# Reshaping an antibody Fv against TSP-13

The binder covered a mixed surface on TSP-13, a protein from Cotesia. A short acidic helix, strands bearing hydrophobic side chains, and loops carrying both kinds of charge all contributed to it. All structures and binding effects described here were predicted by computation, and none was measured.

Target sequence, possibly a single domain: MKLNVLIFGLMTICVIYTSAYNKSCAKLGEICKDEADCCNKFDGCFLSVKEHVSRCQGDGLLDSSCRHPIECSRILGGTCKNGICNCKSDHRRYNRHRCKPRHLKPWAKWHDE

Starting Fv: VH: QVQLVQSGAELKKPGSSVKVSCKASGYIFILYRINWVKQAPGQGLEWIGRINPFSDVTHYNQDFKDKATLTVDKSTNTAYMELSSLRSEDTAVYYCARSRTHYLSDWGQGTLVTVSS VL: DIQMTQSPSTLSASVGDRVTITCKASENLGYVVSWYQQKPGKAPKLLIYGSDILQTGVPSRFSGSGSGTDFTLTISSLQPDDFATYYCGQSLGGLATFGQGTKVEVK

A model of the two together, with the target as the first chain:
């Protein structure tokens, strides 16, 4: 149903969350006021001092937003897949910053930091 | 060196209000959020809310939305929490803590607020 | 509201013991869980973030693990300085919550 119709007699009704209808969350690189604004809950809202605005950005770890594989370089065995930092196809998740090659058993050591 | 130095202990009567300060140093104040956390005597940690010093945007635990008001003064790098209509259950140590994203990395020393007749 | 449930609430241990504390979340947190240590009369101190990443200056006997809803803090060989209360926490989506705490005390 049309959420904004009720106010136009006077005005279009806004949904109960119109003041936050921006409401639709902020995507990677979009302006935010707080990390709660970001669509990806694993992203942060980081101030760009040069631009004087904050933008949603990934932190370079698994599940955070990305556009290019280099943005996920904090992850051993990681890459950018479908806009999300993830493991390379021949790797599996080990922890938030490491992907283990699939040919290794889950308990086998892999690049202790 | 990051420091969050809070104002001193307060003894208050029911019905009054209190304003606790948290002065930040050792980092760029507007790059980090300031969180406030309540710990009643013998109890665990309870998050009150968070303020973004750059935008003044606040988020509150629903249980505190009518109790606490969070503000900042960017000129003095100081965050404030005001508790209104004090009651005995507001007796607690109150902490400020900074965050950049999803964890509270640095904490103030705490401010004891005691509410008694 | 994301609830964090810690167990046990109290744990008696001796120096040298391996100590394990668990935290269960009511929702999937991925890896985004933090652990805090608090000694009597002191502010909490961040130990671990991102489930298993040690904060600078935290001894290597502390470790974290887990993802999704089940998380663990382990102290491999308990030291006298480690008798304290431990909290897990999360703040995904802008609202923070803590577990109820686990007091680690002298046996």
């Amino acid at each position: 149903m049309k959420l904004n119709v009720l106010i136009f007699g006077l005005m279009t009704i806004c949904v109960i969350y119109t003041s936050a209808y921006n409401k639709s969350c902020a995507k990677l690189g979009e302006i935010c006021k707080d990390e709660a604004d970001c669509c990806n809950k694993f992203d942060g809202c980081f101030l760009s001092v040069k631009e004087h605005v904050s933008r949603c950005q990934g932190d370079g770890l698994l599940d955070s937003s990305c556009r290019h594989p280099i943005e996920c370089s904090r992850i051993l065995g990681g890459t950018c897949k479908n806009g999300i930092c993830n493991c390379k196809s021949d790797h599996r998740r080990y922890n938030r910053h490491r992907c283990k090659p699939r040919h290794l058993k889950p308990w086998a050591k892999w690049h202790d930091e | 060196q990051v420091q969050l130095v809070q104002s001193g202990a307060e003894l208050k009567k029911p019905g009054s209000s209190v304003k606790v300060s948290c002065k930040a140093s050792g980092y760029i104040f507007i790059l980090y959020r300031i969180n406030w956390v309540k710990q009643a005597p013998g109890q665990g940690l309870e998050w009150i809310g968070r303020i973004n010093p750059f935008s003044d945007v606040t988020h509150y635990n629903q249980d505190f939305k009518d109790k606490a008001t969070l503000t900042v003064d960017k000129s003095t790098n100081t965050a404030y929490m005001e508790l209104s209509s004090l009651r005995s259950e507001d007796t607690a140590v109150y902490y400020c803590a900074r965050s950049r994203t999803h964890y509270l990395s640095d904490w103030g020393q705490g401010t004891l607020v005691t509410v008694s007749s | 509201d994301i609830q964090m449930t810690q167990s046990p609430s109290t744990l008696s241990a001796s120096v040298g013991d391996r100590v394990t504390i668990t935290c269960k979340a009511s929702e999937n947190l991925g890896y985004v869980v933090s652990w805090y240590q608090q000694k009597p009369g002191k502010a909490p101190k961040l130990l671990i973030y991102g489930s298993d990443i040690l904060q600078t200056g935290v001894p290597s006997r502390f470790s974290g693990s887990g993802s999704g809803t089940d998380f663990t803090l382990t102290i491999s060989s308990l030291q006298p300085d480690d008798f304290a209360t431990y909290y897990c926490g999360q703040s995904l989506g802008g609202l923070a919550t803590f577990g109820q705490g686990t007091k680690v005390e002298v046996k």

Numbering runs sequentially along each chain, not by an antibody scheme. Binder residues are marked heavy or light, and unmarked residues belong to the target. Each design was built on the best one so far, the incumbent, and compared with it.

## 1. Heavy p.His59Arg

Heavy His59, in CDR-H2, had no assignable contacts because the starting Fv could not be placed reliably. With arginine, predicted binding was stronger, and this design became the incumbent. Heavy Arg59 grazed Asp34 and Ala36, so its positive charge may have suited the acidic surroundings.

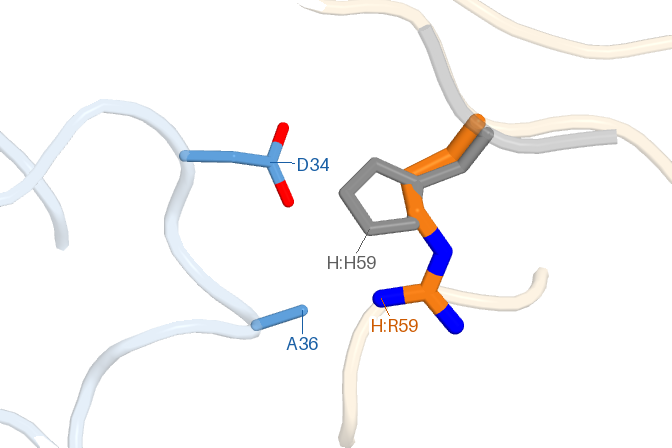
Heavy p.His59Arg is shown near Asp34 and Ala36, with the old side chain gray, the new one orange and target residues blue. Only one of the repeated predictions is pictured each time, with dashes for its possible hydrogen bonds; the text counts only contacts that most of the models share.

## 2. Heavy p.Phe54Ala, heavy p.Arg59Asn and light p.Gly50Trp

In CDR-H2, heavy Phe54 rested against Leu47, His52 and Val53, and heavy Arg59 grazed Asp34 and Ala36. Light Gly50, in CDR-L2, just reached Arg96. The combination was predicted to diminish binding and was dropped. No reliable pose remained. Lost aromatic packing, lost charge or added bulk could each have been responsible.

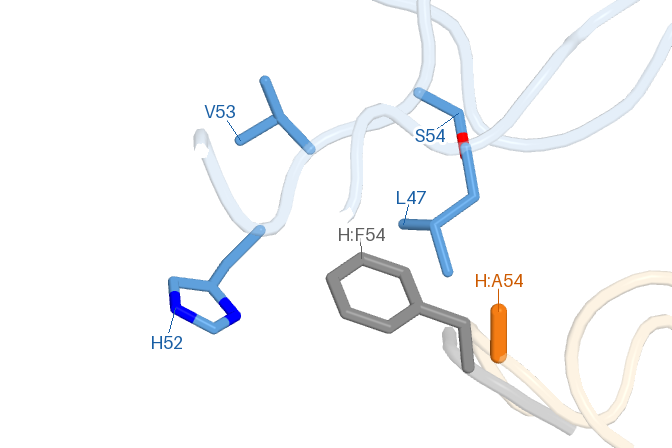
Heavy p.Phe54Ala is shown with Leu47, His52, Val53 and Ser54.

## 3. Heavy p.Arg50Glu

Heavy Arg50, in CDR-H2, formed salt bridges with Asp34 and Glu35 and lay against the latter. Glutamate was predicted to be severely damaging, and the incumbent stayed. The Fv could no longer be placed with confidence, probably because the new carboxylate was repelled by the target's own.

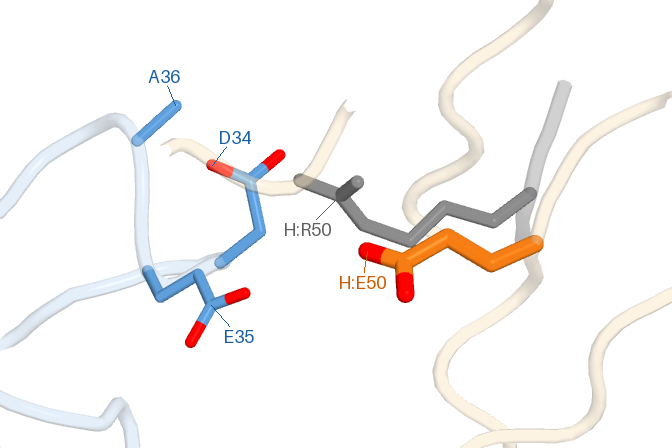
Heavy p.Arg50Glu is shown with Asp34, Glu35 and Ala36.

## 4. Heavy p.Arg50Lys

The same arginine, paired with Asp34 and Glu35, became lysine. Predicted binding was essentially unchanged, so the incumbent remained. Heavy Lys50 kept the salt bridges, suggesting that positive charge was the main requirement. Nearby, heavy Arg59 settled against Asp34, while heavy Ser55 lost its hydrogen bond to the Lys33 backbone.

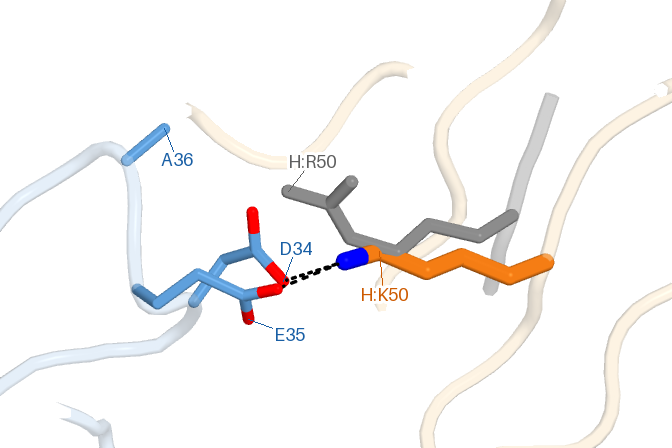
Heavy p.Arg50Lys is shown with Asp34, Glu35 and Ala36.

## 5. Heavy p.His102Val, light p.Leu29Met and light p.Ile53Leu

Heavy His102, in CDR-H3, skimmed Lys41, Phe42 and Asp43. Light Leu29, in CDR-L1, brushed Phe42, and light Ile53, in CDR-L2, leaned on His97. The calculation strongly disfavored this design, which was discarded. It had no dependable pose, and the modest original contacts did not explain so large a loss.

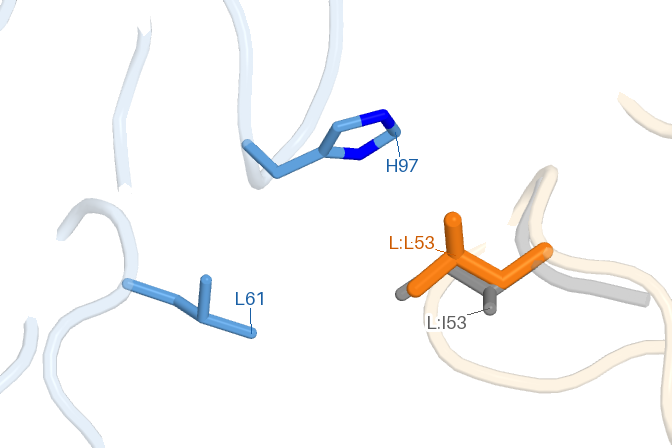
Light p.Ile53Leu is shown with Leu61 and His97.

## 6. Heavy p.Ile30Lys and light p.Asp52Asn

Heavy Ile30, in CDR-H1, touched Leu47, while light Asp52, in CDR-L2, lay against Asn95 and hydrogen-bonded to it. The changes were predicted to be tolerated, without displacing the incumbent. Heavy Lys30 still met Leu47, plausibly through its hydrocarbon stem. Light Asn52 stayed against Asn95 but lost the hydrogen bond.

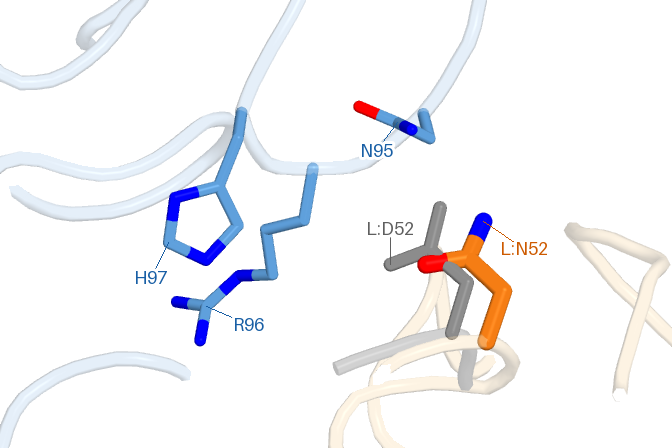
Light p.Asp52Asn is shown with Asn95, Arg96 and His97.

## 7. Light p.Tyr31Ile

Light Tyr31, in CDR-L1, nestled against Leu62, Asn95 and Arg96. Predicted binding was weaker with isoleucine, which was not kept. The pose became uncertain. A short, branched side chain probably could not cover the surface that the flat ring had spanned.

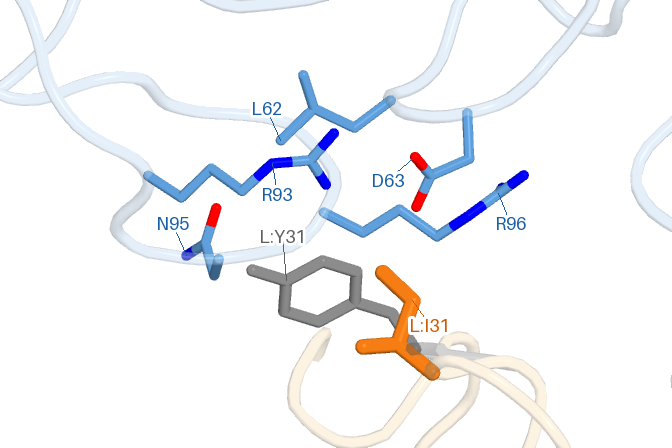
Light p.Tyr31Ile is shown with Leu62, Asp63, Arg93, Asn95 and Arg96.

## 8. Heavy p.Arg33Gln

Heavy Arg33, in CDR-H1, made a salt bridge with Glu35 and a hydrogen bond to the Cys45 backbone. Glutamine left predicted binding about the same, and the incumbent stood. Heavy Gln33 only brushed Asp34 and Glu35, but heavy Thr101 gained a hydrogen bond to Glu35 that may have compensated.

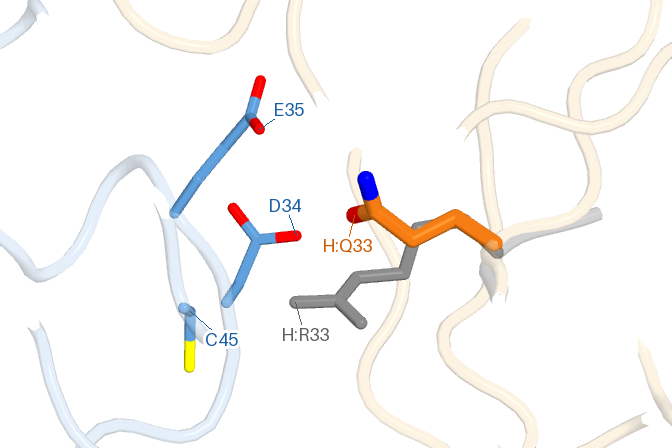
Heavy p.Arg33Gln is shown with Asp34, Glu35 and Cys45.

## 9. Light p.Tyr31Phe

This change removed the hydroxyl from the tyrosine lying against Leu62, Asn95 and Arg96. It was predicted to boost binding, giving a new incumbent. Light Phe31 kept those neighbors and also reached Arg93 and Tyr94. Given the isoleucine result, the site seemed to prefer an aromatic ring, which perhaps seated better without a polar tip.

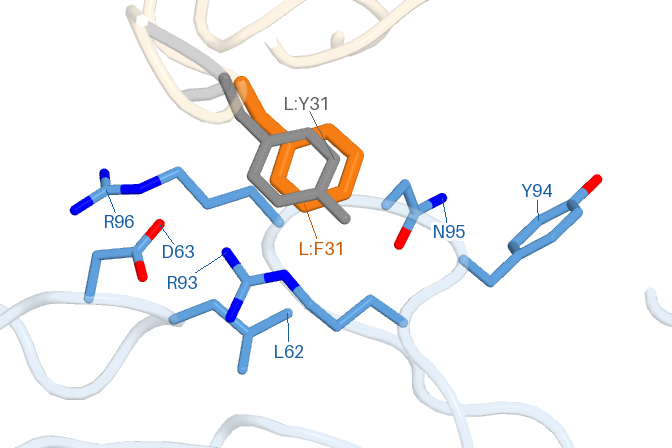
Light p.Tyr31Phe is shown with Leu62, Asp63 and Arg93 through Arg96.

## 10. Heavy p.Arg50Lys alongside light Phe31

Heavy Arg50 still lay against Glu35 and paired with it and Asp34 when lysine was tried again. Predicted binding was reduced, and arginine was retained. The salt bridges survived and light Ile53 gained contact with His97, but packing was lost between heavy Arg33 and Glu35, heavy Arg59 and Ala36, and light Phe31 and Leu62. Charge alone apparently sufficed in the earlier background, whereas arginine's shape may also have mattered here.

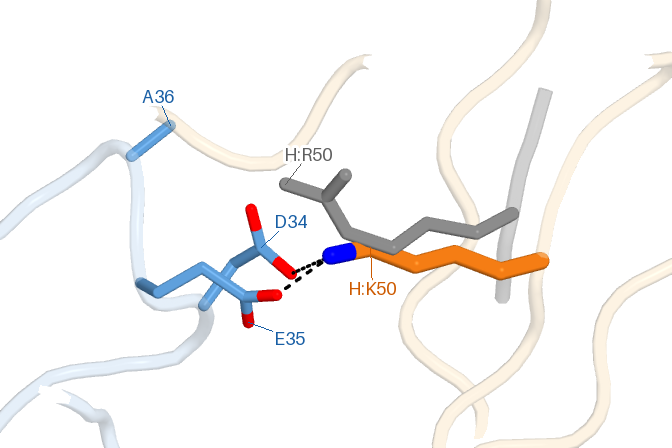
Heavy p.Arg50Lys is shown with Asp34, Glu35 and Ala36.

## 11. Heavy p.Arg59Phe

In this incumbent, heavy Arg59 lay against Asp34 and Ala36 and formed salt bridges with Asp34 and Asp37. Phenylalanine was disfavored by the calculation and set aside. It touched only Ala36, and a nonpolar ring was probably a poor partner for the aspartates. Heavy Arg33 also lost packing with Glu35 and heavy Ser55 its bond to Lys33, although light Ile53 gained contact with His97.

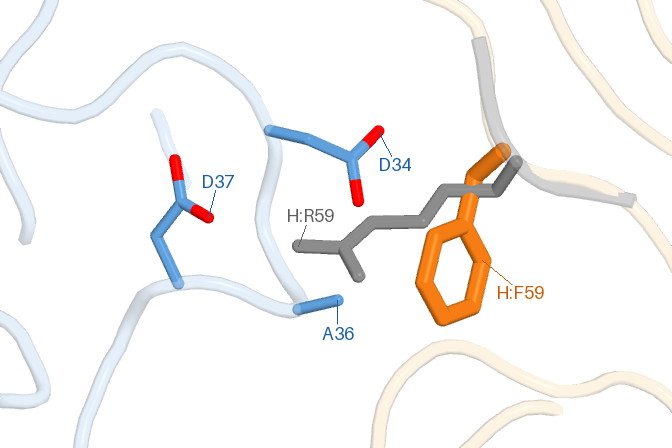
Heavy p.Arg59Phe is shown with Asp34, Ala36 and Asp37.

## 12. Heavy p.Val57Asp and heavy p.Arg59His

In CDR-H2, heavy Val57 touched Lys33, while heavy Arg59 engaged Asp34, Ala36 and Asp37. Predicted binding barely moved, so neither change was carried forward. Heavy Asp57 still touched Lys33, and heavy His59 met Asp34 and Ala36 without salt bridges. Heavy Arg33 lost its hold on Glu35 and heavy Asn52 its bond to the Lys33 backbone, while light Ile53 gained contact with His97. An acid near Lys33 might have offset the losses, but the contacts did not establish this.

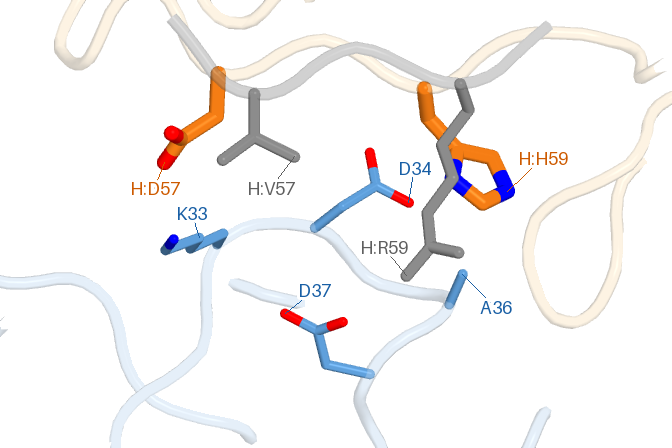
Heavy p.Val57Asp and heavy p.Arg59His are shown with Lys33, Asp34, Ala36 and Asp37.

## 13. Light p.Leu29Ile and light p.Gly94Ala

Light Leu29 brushed Phe42, and light Gly94, in CDR-L3, brushed Ala36. Together the changes were predicted to diminish binding, and the incumbent held. Both replacements kept those faint contacts, but light Phe31 lost touch with Arg93, possibly reflecting a shift in the loops.

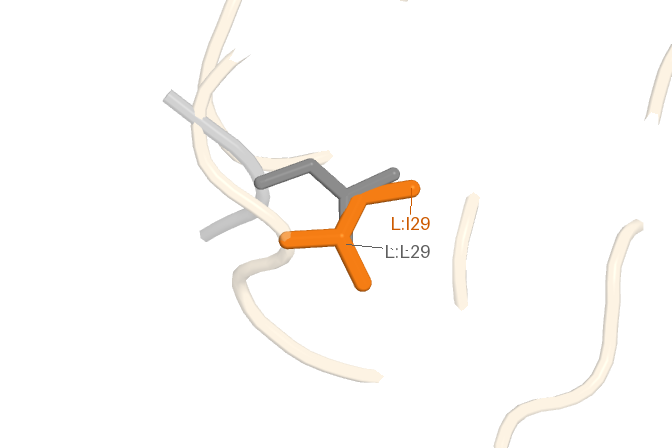
Light p.Leu29Ile is shown with no target residue close enough to draw.

## 14. Heavy p.Phe54Tyr, heavy p.Val57Phe and light p.Val32Gln

Heavy Phe54 rested on Leu47 and His52, and heavy Val57 on Lys33. Light Val32, in CDR-L1, contacted Phe42 and Arg96. The calculation favored this design, making it the incumbent.

Heavy Tyr54 kept its packing and hydrogen-bonded to His52, heavy Phe57 spread across Lys33 and Asp34, and light Gln32 retained only Phe42. Heavy His102 gained a hydrogen bond to the Asp43 backbone, while heavy Arg33 released Glu35 and heavy Asn52 lost its bond to Lys33. Broader packing and new hydrogen bonds plausibly outweighed the losses, though no single change could be credited.

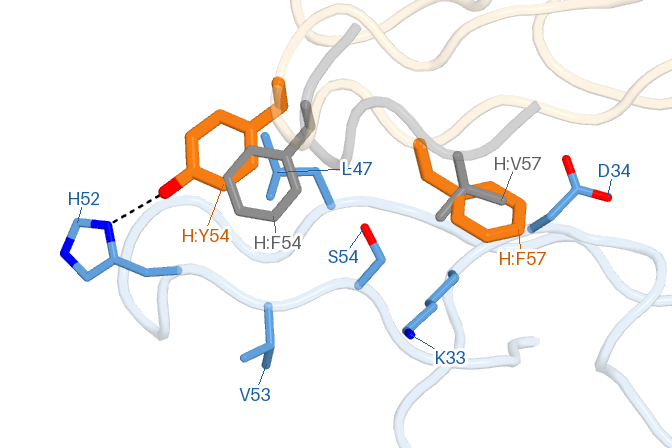
Heavy p.Phe54Tyr and heavy p.Val57Phe are shown with Lys33, Asp34, Leu47 and His52 through Ser54.

## 15. Light p.Ile53Asp and light p.Gly93Asn

Light Ile53 now only grazed His97, and light Gly93, in CDR-L3, just reached Lys41. Predicted binding was improved, and both changes were kept. Light Asp53 formed a salt bridge with Arg96 and lay against His97, hydrogen-bonding to it. Light Asn93 merely brushed Ala36 and Lys41. Heavy Arg33 regained its salt bridge with Glu35, and light Phe31 again met Arg93. Charge pairing with Arg96 was a plausible explanation, although the changes were never separated.

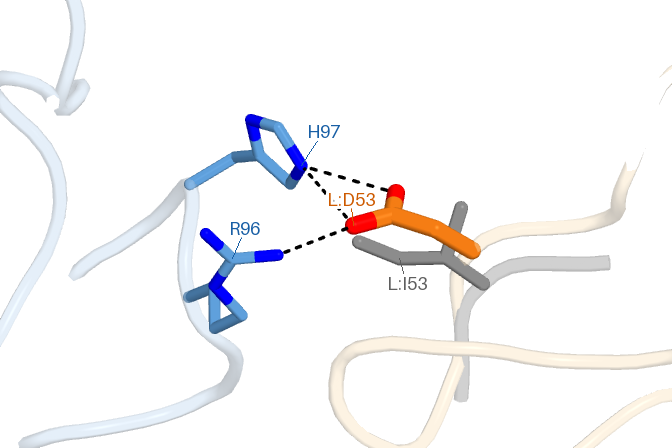
Light p.Ile53Asp is shown with Arg96 and His97.

## What TSP-13 wants from a binder

Design 15 was the best overall, combining the changes from designs 1, 9, 14 and 15. Its predicted binding was far stronger than that of the starting Fv, with moderate confidence in the modelled interface.

Final Fv: VH: QVQLVQSGAELKKPGSSVKVSCKASGYIFILYRINWVKQAPGQGLEWIGRINPYSDFTRYNQDFKDKATLTVDKSTNTAYMELSSLRSEDTAVYYCARSRTHYLSDWGQGTLVTVSS VL: DIQMTQSPSTLSASVGDRVTITCKASENLGFQVSWYQQKPGKAPKLLIYGSDDLQTGVPSRFSGSGSGTDFTLTISSLQPDDFATYYCGQSLNGLATFGQGTKVEVK

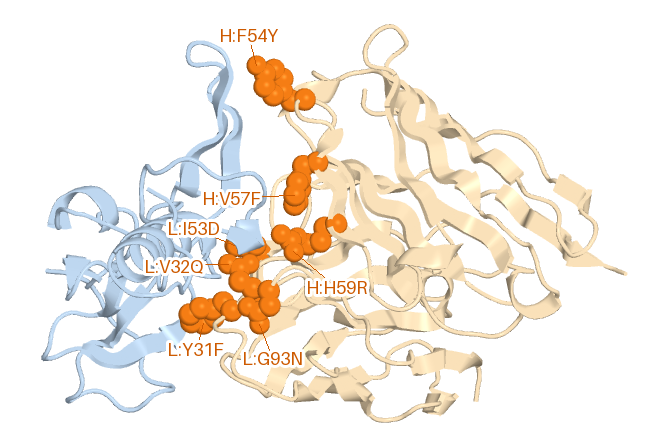
The final complex is shown with the target pale blue, the binder pale orange and side chains that differ from the start as orange spheres.

The predictions favored positive charge facing Asp34, Glu35 and Asp37, especially arginine at heavy 50 and 59. Heavy Arg33 joined them but was replaceable by glutamine in an earlier background. They also favored phenylalanine at light 31, against Leu62, Arg93, Asn95 and Arg96.

With support only from combined changes, they favored tyrosine at heavy 54 against Leu47 and His52, phenylalanine at heavy 57 over Lys33, and aspartate at light 53 beside Arg96 and His97. Heavy Arg100 and Thr101 on Phe46, and light Glu27 paired with Lys41, also contributed contacts but were never varied.

The clearest thing to avoid was an acid at heavy 50. The predictions also argued against phenylalanine at heavy 59, isoleucine at light 31, and assuming that lysine at heavy 50 would remain tolerated once other positions had changed.